Designing an antibody Fv against a Neorhizobium DJ-1/PfpI family protein

The binder covers a patch of helices and loops on a DJ-1/PfpI family protein from Neorhizobium, where charged side chains lie among hydrophobic ones and exposed backbone. All structures and changes in binding described here are computed predictions, not measurements.

Target: MVNPDKLRLDPKALALVRGYVAAGKPVASICHGPRLLVEADVLPGRRATAWYSIRTDLKNVGATIVDEEVVLDGNIITSRMPSDLPAFNRAIVAALRTERKGTTSRRVLQKEVA

Starting design: VH: EVQLVESGGGLVQPGGSLRLSCAASGFAFGYNYMSWVRQAPGKGLEWVSVIFVNGSTRYADSVKGRFTISRHNSKNTLYLQMNSLRAEDTAVYYCARGFSGMDVWGQGTTVTVSS VL: DIVMTQSPSFLSASVGDRVTITCRASQGISYYSLAWYQQKPGKAPKLLIYAADYLESGVPSRFSGSGSGTEFTLTISSLQPEDFATYYCQQRDYSLRLTFGQGTKLEIK

The predicted pose of the binder on its target:
């Protein structure tokens, strides 16, 4: 039976997110994008933020919601809205500099669902 | 290759202590949830504890106050300190990567609590 | 605590059969928190399904999951010899604690 309340996402995209998180690669998501992180089940016990309308979804999987321009928890970077982009982008750049010191350059995985 | 190897199991008397270790390799250890799960002889799986990426921890009620999960990220090693051991703690102890979906498991180490 | 009750506890079936195992929660749970595992004797458990219905990488497509609320199912569409094992469901609650079902042992008929 299909769960009518579940947002169905591409299993390959979920596997990619789970793999990036497990590998310690930076994963950045803004606005509605953190819903992908909910579906990938990478948020339990983490501090995170998102667009106001989906914060309950994050709470329901065991995340701690923080109302700030950018929230960092390990390799997960989240922001609330487009006006947060300067802080969000600075956090991404900082994460990529840390990765480059010890490893080859990596793409930041970013997904936004509007 | 992702691998988890438990060690430190053995025979111990009731009231005794034991420290389990789990050596991790092939993945970014400090960026992952790590869990302990146990299985008593002939019984089902019982979750014991998790350590989160930020270092916070959770425990099953049956072990809270007696067991302590910890890790050393630079050594890629997870630990379970078990104090005040009881006969009902007798089990195979697995270390696992993850929490809600534990996708990598060790082969387990056996703890026997007996007089 | 949320109690996960599997049914049946024991199942006998033949190669090629369609098999369904049910897991019931004592109260409604998020399907994001529901996983299924397979365990063979003397071996560690293996993750099959996470978030109720997403297949773990490398798991055969004959395995599928479904359900919501208090009732969840694992289905094997055509049983293979290597599928004889014990199956466990598992949930994570909002207080970030886990419980497993008691297990379903699937044996060859």
């Amino acid at each position: 039976m299909v769960n009518p309340d579940k947002l169905r996402l591409d299993p390959k995209a979920l596997a990619l997110v789970r793999g990036y998180v497990a590998a310690g690669k930076p994963v950045a998501s803004i606005c509605h994008g953190p819903r992908l992180l909910v579906e990938a089940d990478v948020l339990p016990g983490r501090r995170a933020t998102a667009w106001y309308s989906i914060r309950t979804d994050l709470k329901n999987v065991g995340a701690t919601i923080v109302d700030e321009e950018v929230v960092l928890d390990g390799n997960i970077i989240t922001s609330r809205m487009p006006s947060d982009l300067p802080a969000f982008n600075r956090a991404i750049v900082a994460a990529l500099r840390t990765e480059r010191k010890g490893t080859t350059s990596r793409r930041v995985l970013q997904k936004e669902v509007a | 290759e992702v691998q988890l190897v438990e060690s430190g199991g053995g025979l111990v008397q009731p009231g005794g202590s034991l420290r389990l270790s789990c050596a991790a390799s092939g993945f970014a250890f400090g960026y992952n949830y790590m869990s302990w799960v146990r299985q008593a002889p002939g019984k089902g799986l019982e979750w014991v504890s998790v350590i989160f990426v930020n270092g916070s921890t959770r425990y099953a009620d049956s072990v809270k106050g007696r067991f302590t999960i910890s890790r050393h990220n630079s050594k890629n090693t997870l630990y379970l300190q078990m104090n005040s051991l009881r006969a009902e703690d007798t089990a195979v102890y697995y270390c696992a990567r993850g929490f809600s979906g534990m996708d990598v498991w060790g082969q387990g180490t056996t703890v026997t609590v007996s007089s | 605590d949320i109690v996960m009750t599997q049914s049946p506890s024991f199942l006998s079936a033949s190669v090629g059969d369609r098999v369904t195992i049910t897991c019931r929660a004592s109260q409604g749970i998020s399907y994001y928190s529901l996983a299924w595992y397979q365990q063979k004797p003397g071996k560690a458990p293996k993750l099959l399904i996470y978030a109720a219905d997403y297949l773990e990488s490398g798991v055969p497509s004959r395995f599928s999951g479904s359900g919501s609320g208090t009732e969840f199912t694992l289905t094997i569409s055509s049983l293979q010899p290597e599928d004889f094992a014990t199956y466990y469901c598992q949930q994570r609650d909002y207080s970030l604690r886990l419980t497993f079902g008691q297990g379903t042992k699937l044996e060859i008929k």

Binder residues are marked HC (heavy chain) or LC (light chain), and unmarked residues belong to the target. Numbering is sequential along each chain.

1. Would you expect LC Y31S/Y94K to destabilise the complex? LC Tyr31, in CDR-L1, lies against Asn3, Asp5 and Lys6, and LC Tyr94, in CDR-L3, against Asn60. No, the complex is likely stabilised, and this mutant becomes the best design so far. LC Ser31 hydrogen-bonds to Asn3 and Asp5, while LC Lys94 has no lasting contact. A small polar residue may suit the target's N-terminal stretch, though either mutation could be responsible.

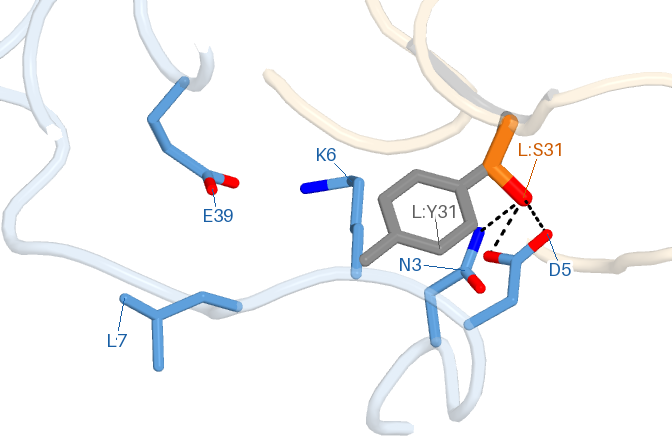
LC Y31S near Asn3, Asp5 and Lys6, with the old side chain gray, the new one orange and target residues blue. The close-ups each come from a single predicted structure, whose polar contacts are dashed; a bond that most other predictions lack is treated as absent in the text.

2. How does predicted affinity change with LC I29K/S31Y/Y54V/K94Y? Besides reversing both earlier mutations, this replaces LC Ile29, which grazes Asp5, and LC Tyr54 of CDR-L2, which touches Arg8 and Leu14 and hydrogen-bonds to Lys6, Glu39 and nearby backbone. Predicted affinity holds about steady, and the mutant is not kept. The binder shifts, LC Val54 meets Pro11, and the other new residues make no stable contact. The contacts do not explain why these losses cost so little.

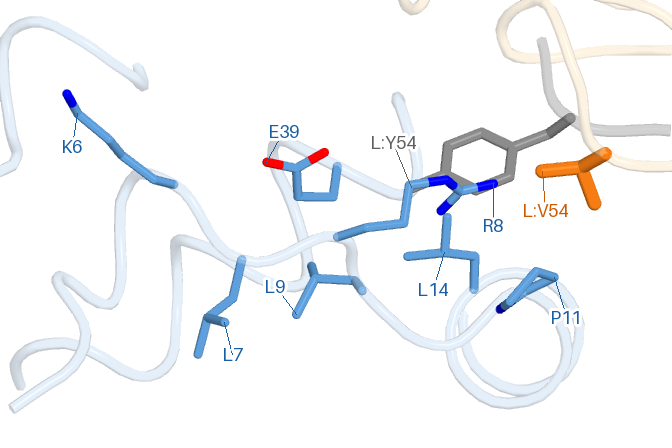
LC Y54V with Lys6, Arg8, Pro11, Leu14 and Glu39.

3. Does HC V53R with LC S31R weaken or strengthen binding? HC Val53, in CDR-H2, rests on Arg46, and LC Ser31 bonds to Asn3 and Asp5. The pair weakens predicted binding and is dropped. In a shifted pose, HC Arg53 forms a salt bridge with Asp73 but sits near Arg46, while LC Arg31 pairs with Glu39 but sits near Lys6. Repulsion between like charges may outweigh the new bridges.

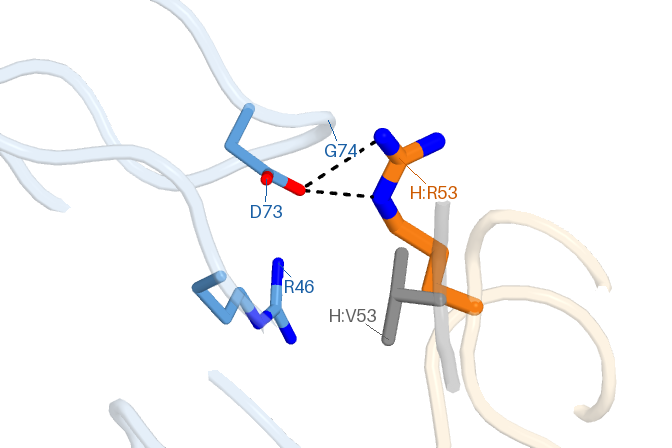
HC V53R with Arg46, Asp73 and Gly74.

4. Would you rate HC G101L with LC S33K as positive, negative or null for affinity? HC Gly101, in CDR-H3, only brushes Arg18, and LC Ser33 has no regular partner. Null, most likely, so the best design so far stands. The binder moves, with HC Leu101 packing against Arg18 and Asp41 and bonding to Asp41 through its backbone, while LC Lys33 just reaches Asn60. Lost light-chain hydrogen bonds to Lys6 and Glu39 may cancel the gains.

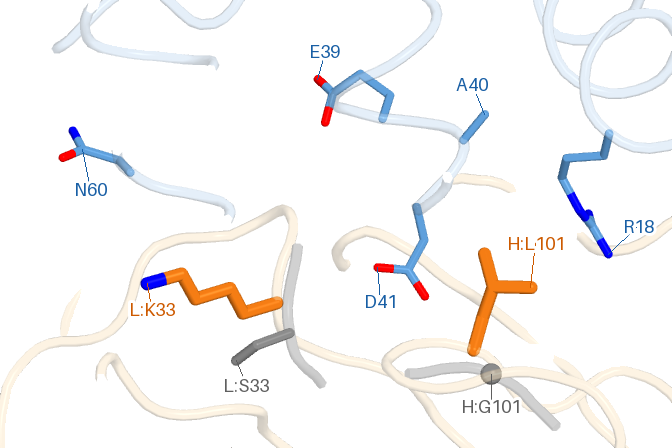
HC G101L and LC S33K with Arg18, Asp41 and Asn60.

5. Would you expect HC V53P/F99Y/G101L with LC S33K to destabilise the complex? This repeats the previous pair and also replaces HC Val53, on Arg46, and HC Phe99, on Pro44. No, the complex is likely stabilised, and all four mutations are carried forward. The pose adjusts: HC Leu101 engages Asp41, HC Tyr99 stays on Pro44, HC Pro53 skims Arg46, and LC Lys33 touches Val61 and bonds to the Asn60 backbone. Since the pair alone was neutral, HC V53P, HC F99Y or both probably contribute, perhaps by shaping their loops.

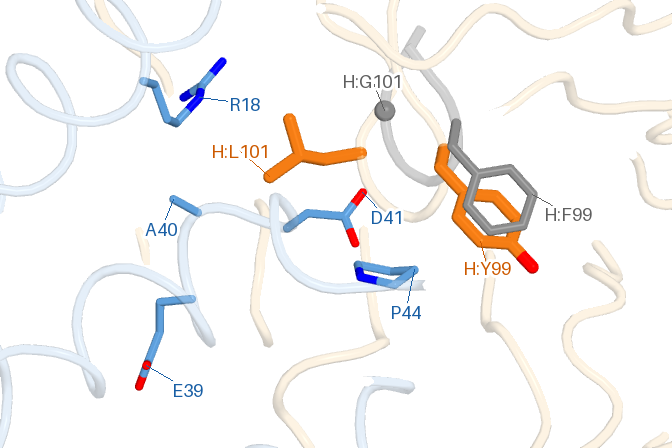
HC F99Y/G101L with Arg18, Asp41 and Pro44.

6. What happens to predicted affinity with HC G30S and LC S31Y? In the current pose, neither HC Gly30 nor LC Ser31 keeps hold of the target. Predicted affinity stays about level, and neither mutation is adopted. HC Ser30 finds no partner, while LC Tyr31 hydrogen-bonds to Arg35 and Glu39. LC Tyr32 and LC Ala51 lose contacts with those same residues, so this looks like an even trade.

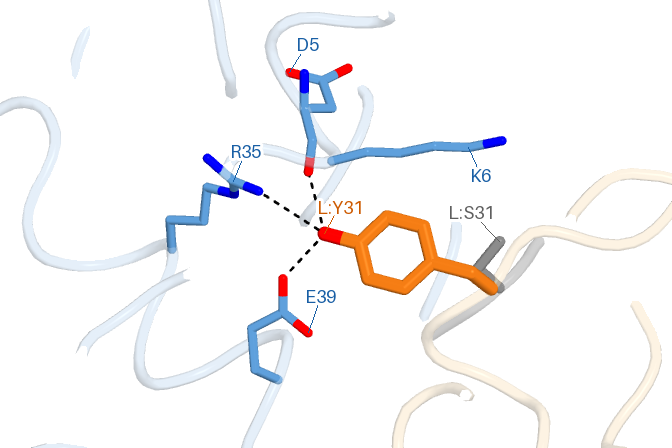
LC S31Y with Asp5, Lys6, Arg35 and Glu39.

7. Does LC I29G/S31Y weaken or strengthen binding? Neither LC Ile29 nor LC Ser31 has a persistent target contact. It strengthens predicted binding, giving a new best design so far. LC Tyr31 now lies against Asn60, LC Lys33 forms a salt bridge with Glu39, and LC Tyr50 reaches Leu14. LC Gly29 has no steady partner, but because the same tyrosine brought no gain in mutant 6, the glycine may help by letting CDR-L1 settle differently.

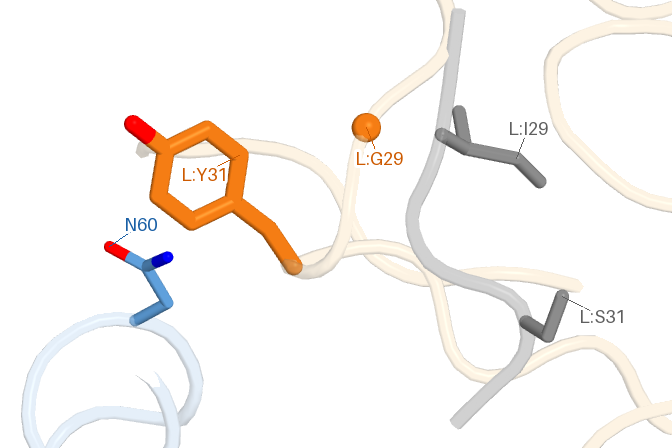
LC I29G/S31Y near Asn60, with the old binder laid onto the new pose.

8. Is HC F52L/P53A/D103P with LC D53E positive, negative or null for affinity? HC Phe52 covers Pro44 and Gly45, HC Pro53 grazes Arg46, HC Asp103 pairs with Arg18, and LC Asp53 pairs with Arg8. Negative, most likely, and the mutant is set aside. LC Glu53 keeps its salt bridge and HC Ala53 still grazes Arg46, but HC Leu52 covers only Pro44 and HC Pro103 cannot pair with Arg18. The lost charge pair and reduced packing are plausible causes.

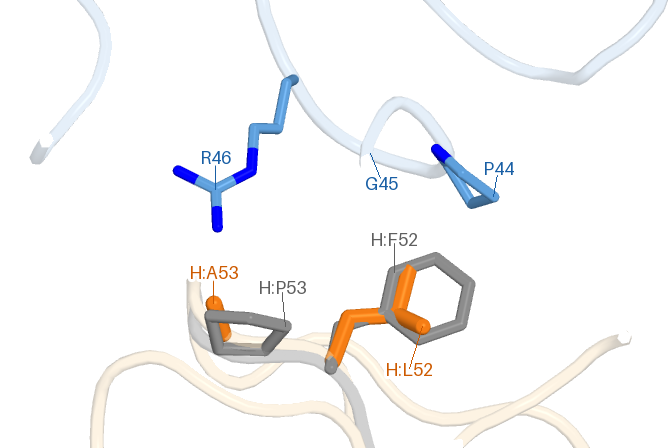
HC F52L/P53A with Pro44, Gly45 and Arg46.

9. Would you expect LC S30T/Y50T/D53Y/E56Y to destabilise the complex? LC Ser30 bonds to Asn60, the framework residue LC Tyr50 lies across Leu14 and Arg18, and LC Asp53 and LC Glu56 pair with Arg8 and Arg18 respectively. Yes, the complex is likely destabilised by a wide margin, and nothing is kept. Of the new residues, only LC Thr50 retains even a faint contact, with Leu14. Removing acidic partners from both arginines, along with an aromatic ring, probably accounts for much of the loss.

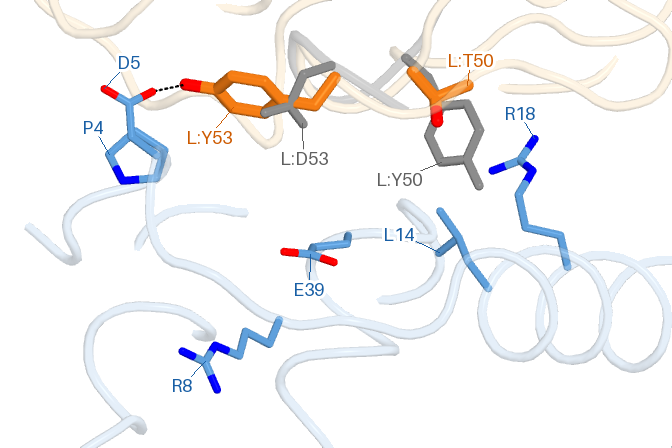
LC Y50T/D53Y with Arg8, Leu14 and Arg18.

10. How does predicted affinity respond to LC Y54L/R92W? LC Tyr54 nestles against Arg8, Leu9 and Leu14 and bonds to the Leu9 backbone, while LC Arg92, in CDR-L3, pairs with Asp41 and bonds to the Val61 backbone. Predicted affinity falls sharply, and the mutant is dropped. LC Leu54 makes only glancing contacts, and LC Trp92 lies on Pro44 and Val61 without the arginine's polar bonds. The bridge from LC Lys33 to Glu39 also goes. Hydrophobic contact seems a poor substitute here, though the two effects cannot be separated.

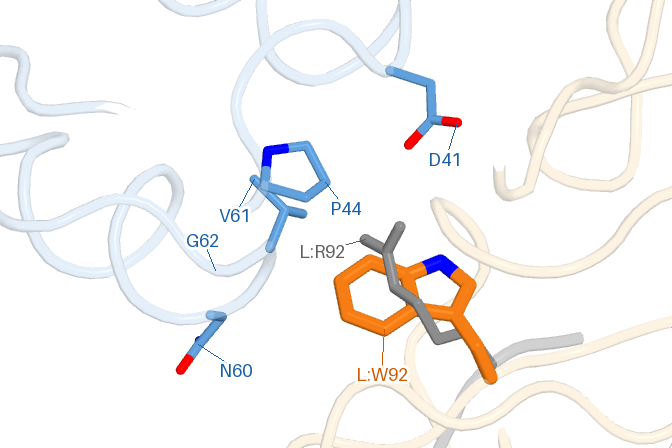
LC R92W with Asp41, Pro44 and Val61.

11. Does HC R97E with LC R92W weaken or strengthen binding? HC Arg97, at the base of CDR-H3, lightly touches Ala22, and LC Arg92 holds Asp41 and Val61. The pair greatly weakens predicted binding and is discarded. The binder cannot be placed reliably, so there are no new contacts to read. LC R92W appears in two large losses, which casts suspicion on it, but the heavy-chain charge reversal could also disturb CDR-H3.

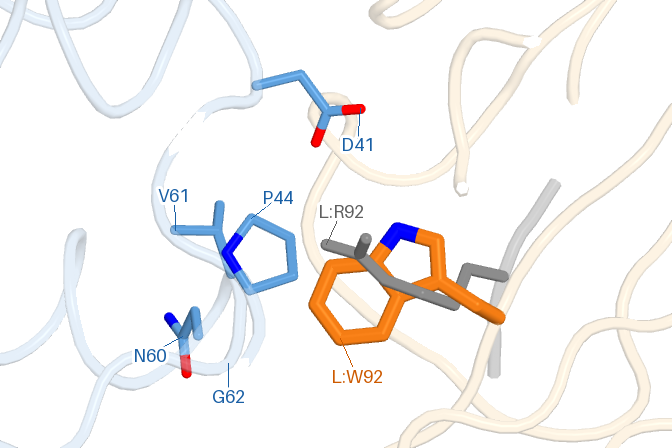
LC R92W and the target around Asp41, Pro44 and Val61.

12. How would you rate HC Y31N with LC Y54H for affinity: positive, negative or null? HC Tyr31, in CDR-H1, rests on Gly24 and Asn75, and LC Tyr54 on Arg8, Leu9 and Leu14. Negative, most likely, so both tyrosines stay. HC Asn31 keeps Gly24 and gains a backbone bond to Arg46 but loses Asn75, while LC His54 holds only Leu14. The shorter side chains probably cover too little of their sites.

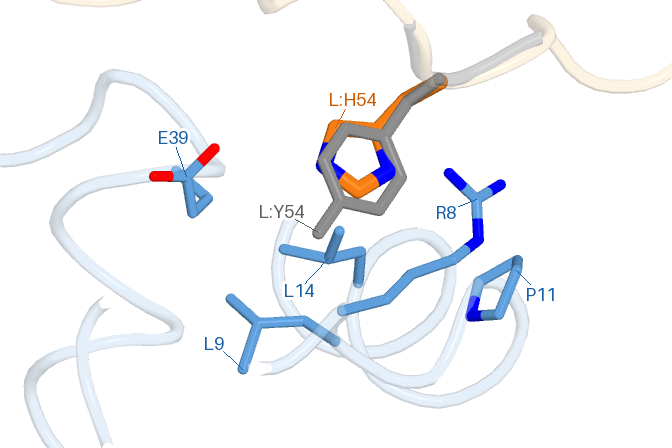
LC Y54H with Arg8, Leu9 and Leu14.

13. Would you expect HC Y31D with LC Y54R to destabilise the complex? These replace the same tyrosines, one on Gly24 and Asn75, the other on Arg8, Leu9 and Leu14. Yes, it is likely much less stable, and the mutant is not retained. HC Asp31 touches only Gly24, LC Arg54 touches only Leu14, and LC Asp53 loses its hold on Arg8. A positive charge introduced near Arg8 may add to the cost of the lost packing.

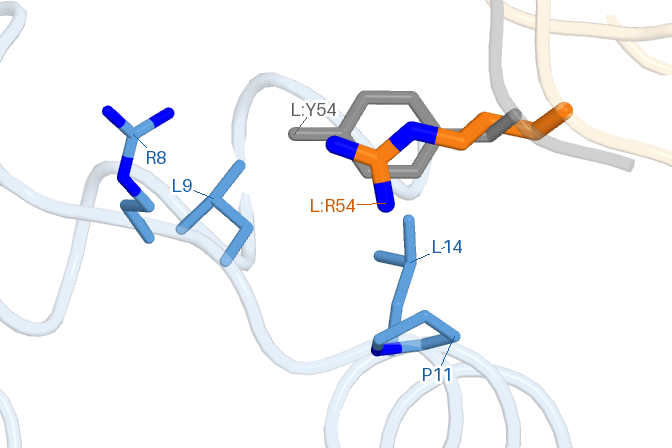
LC Y54R with Arg8, Leu9 and Leu14.

14. What change in predicted affinity follows HC F52M with LC Y54A? HC Phe52 spans Pro44 and Gly45, and LC Tyr54 spans Arg8, Leu9 and Leu14. Predicted affinity falls steeply, leaving the best design so far unchanged. HC Met52 keeps only Pro44, LC Ala54 scarcely reaches Leu14, and LC Asp53 loses its backbone bond to Arg8. Losing either broad ring, or both, could explain the fall.

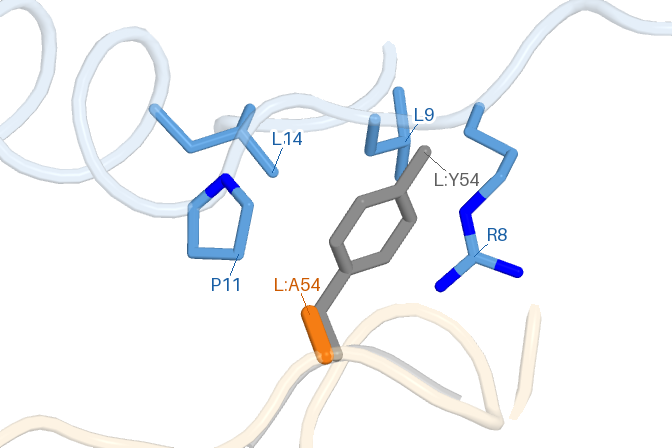
LC Y54A with Arg8, Leu9 and Leu14.

15. Does HC L101V with LC K33N weaken or strengthen binding? HC Leu101 sits against Arg18, Ala40 and Asp41, and LC Lys33 pairs with Glu39. The pair weakens predicted binding and is not adopted. As the binder shifts, HC Val101 holds only Asp41, and LC Asn33 brushes Asn60 and Val61 with no salt bridge. Shorter reach and lost charge may both matter.

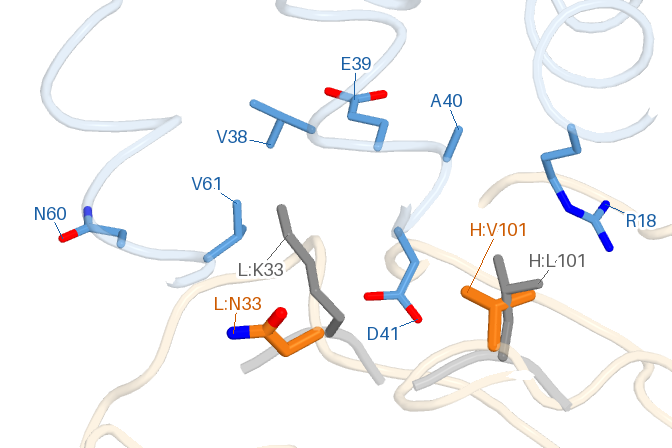
HC L101V and LC K33N with Arg18, Glu39, Asp41, Asn60 and Val61.

The best design overall is mutant 7, which is predicted to bind far better than the start. It carries HC V53P/F99Y/G101L and LC I29G/S33K/Y94K, with LC position 31 back at its original tyrosine.

Final design: VH: EVQLVESGGGLVQPGGSLRLSCAASGFAFGYNYMSWVRQAPGKGLEWVSVIFPNGSTRYADSVKGRFTISRHNSKNTLYLQMNSLRAEDTAVYYCARGYSLMDVWGQGTTVTVSS VL: DIVMTQSPSFLSASVGDRVTITCRASQGGSYYKLAWYQQKPGKAPKLLIYAADYLESGVPSRFSGSGSGTEFTLTISSLQPEDFATYYCQQRDKSLRLTFGQGTKLEIK

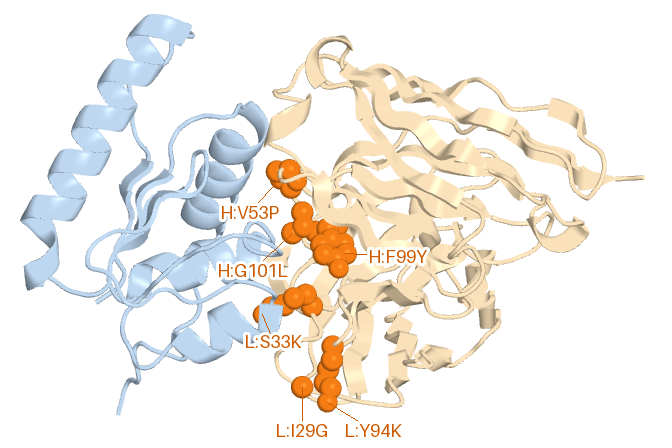
The whole final complex, with the target pale blue, the binder pale orange and side chains that differ from the start as orange spheres.

The predictions favor a binder that matches this target's charges: acidic side chains at LC 53 for Arg8 and at LC 56 and HC 103 for Arg18, and long basic ones at LC 33 for Glu39 and LC 92 for Asp41. They also favor broad packing, with aromatic rings at HC 52 and HC 99 on Pro44, tyrosines at HC 31, LC 50 and LC 54, and leucine at HC 101. HC Asn32, HC Tyr33 and HC Asn54 hydrogen-bond to target backbone but were never varied, and glycine at LC 29 may help indirectly.

Because every mutant combines mutations, these preferences are inferences. The predictions argue against placing arginine beside the target's basic residues, trading salt bridges for hydrophobic bulk, and shrinking the packing side chains. That last caution depends on context: a mutant lacking LC Tyr54 holds steady in an earlier background, yet every mutant that removes it from the final design is predicted to bind less well.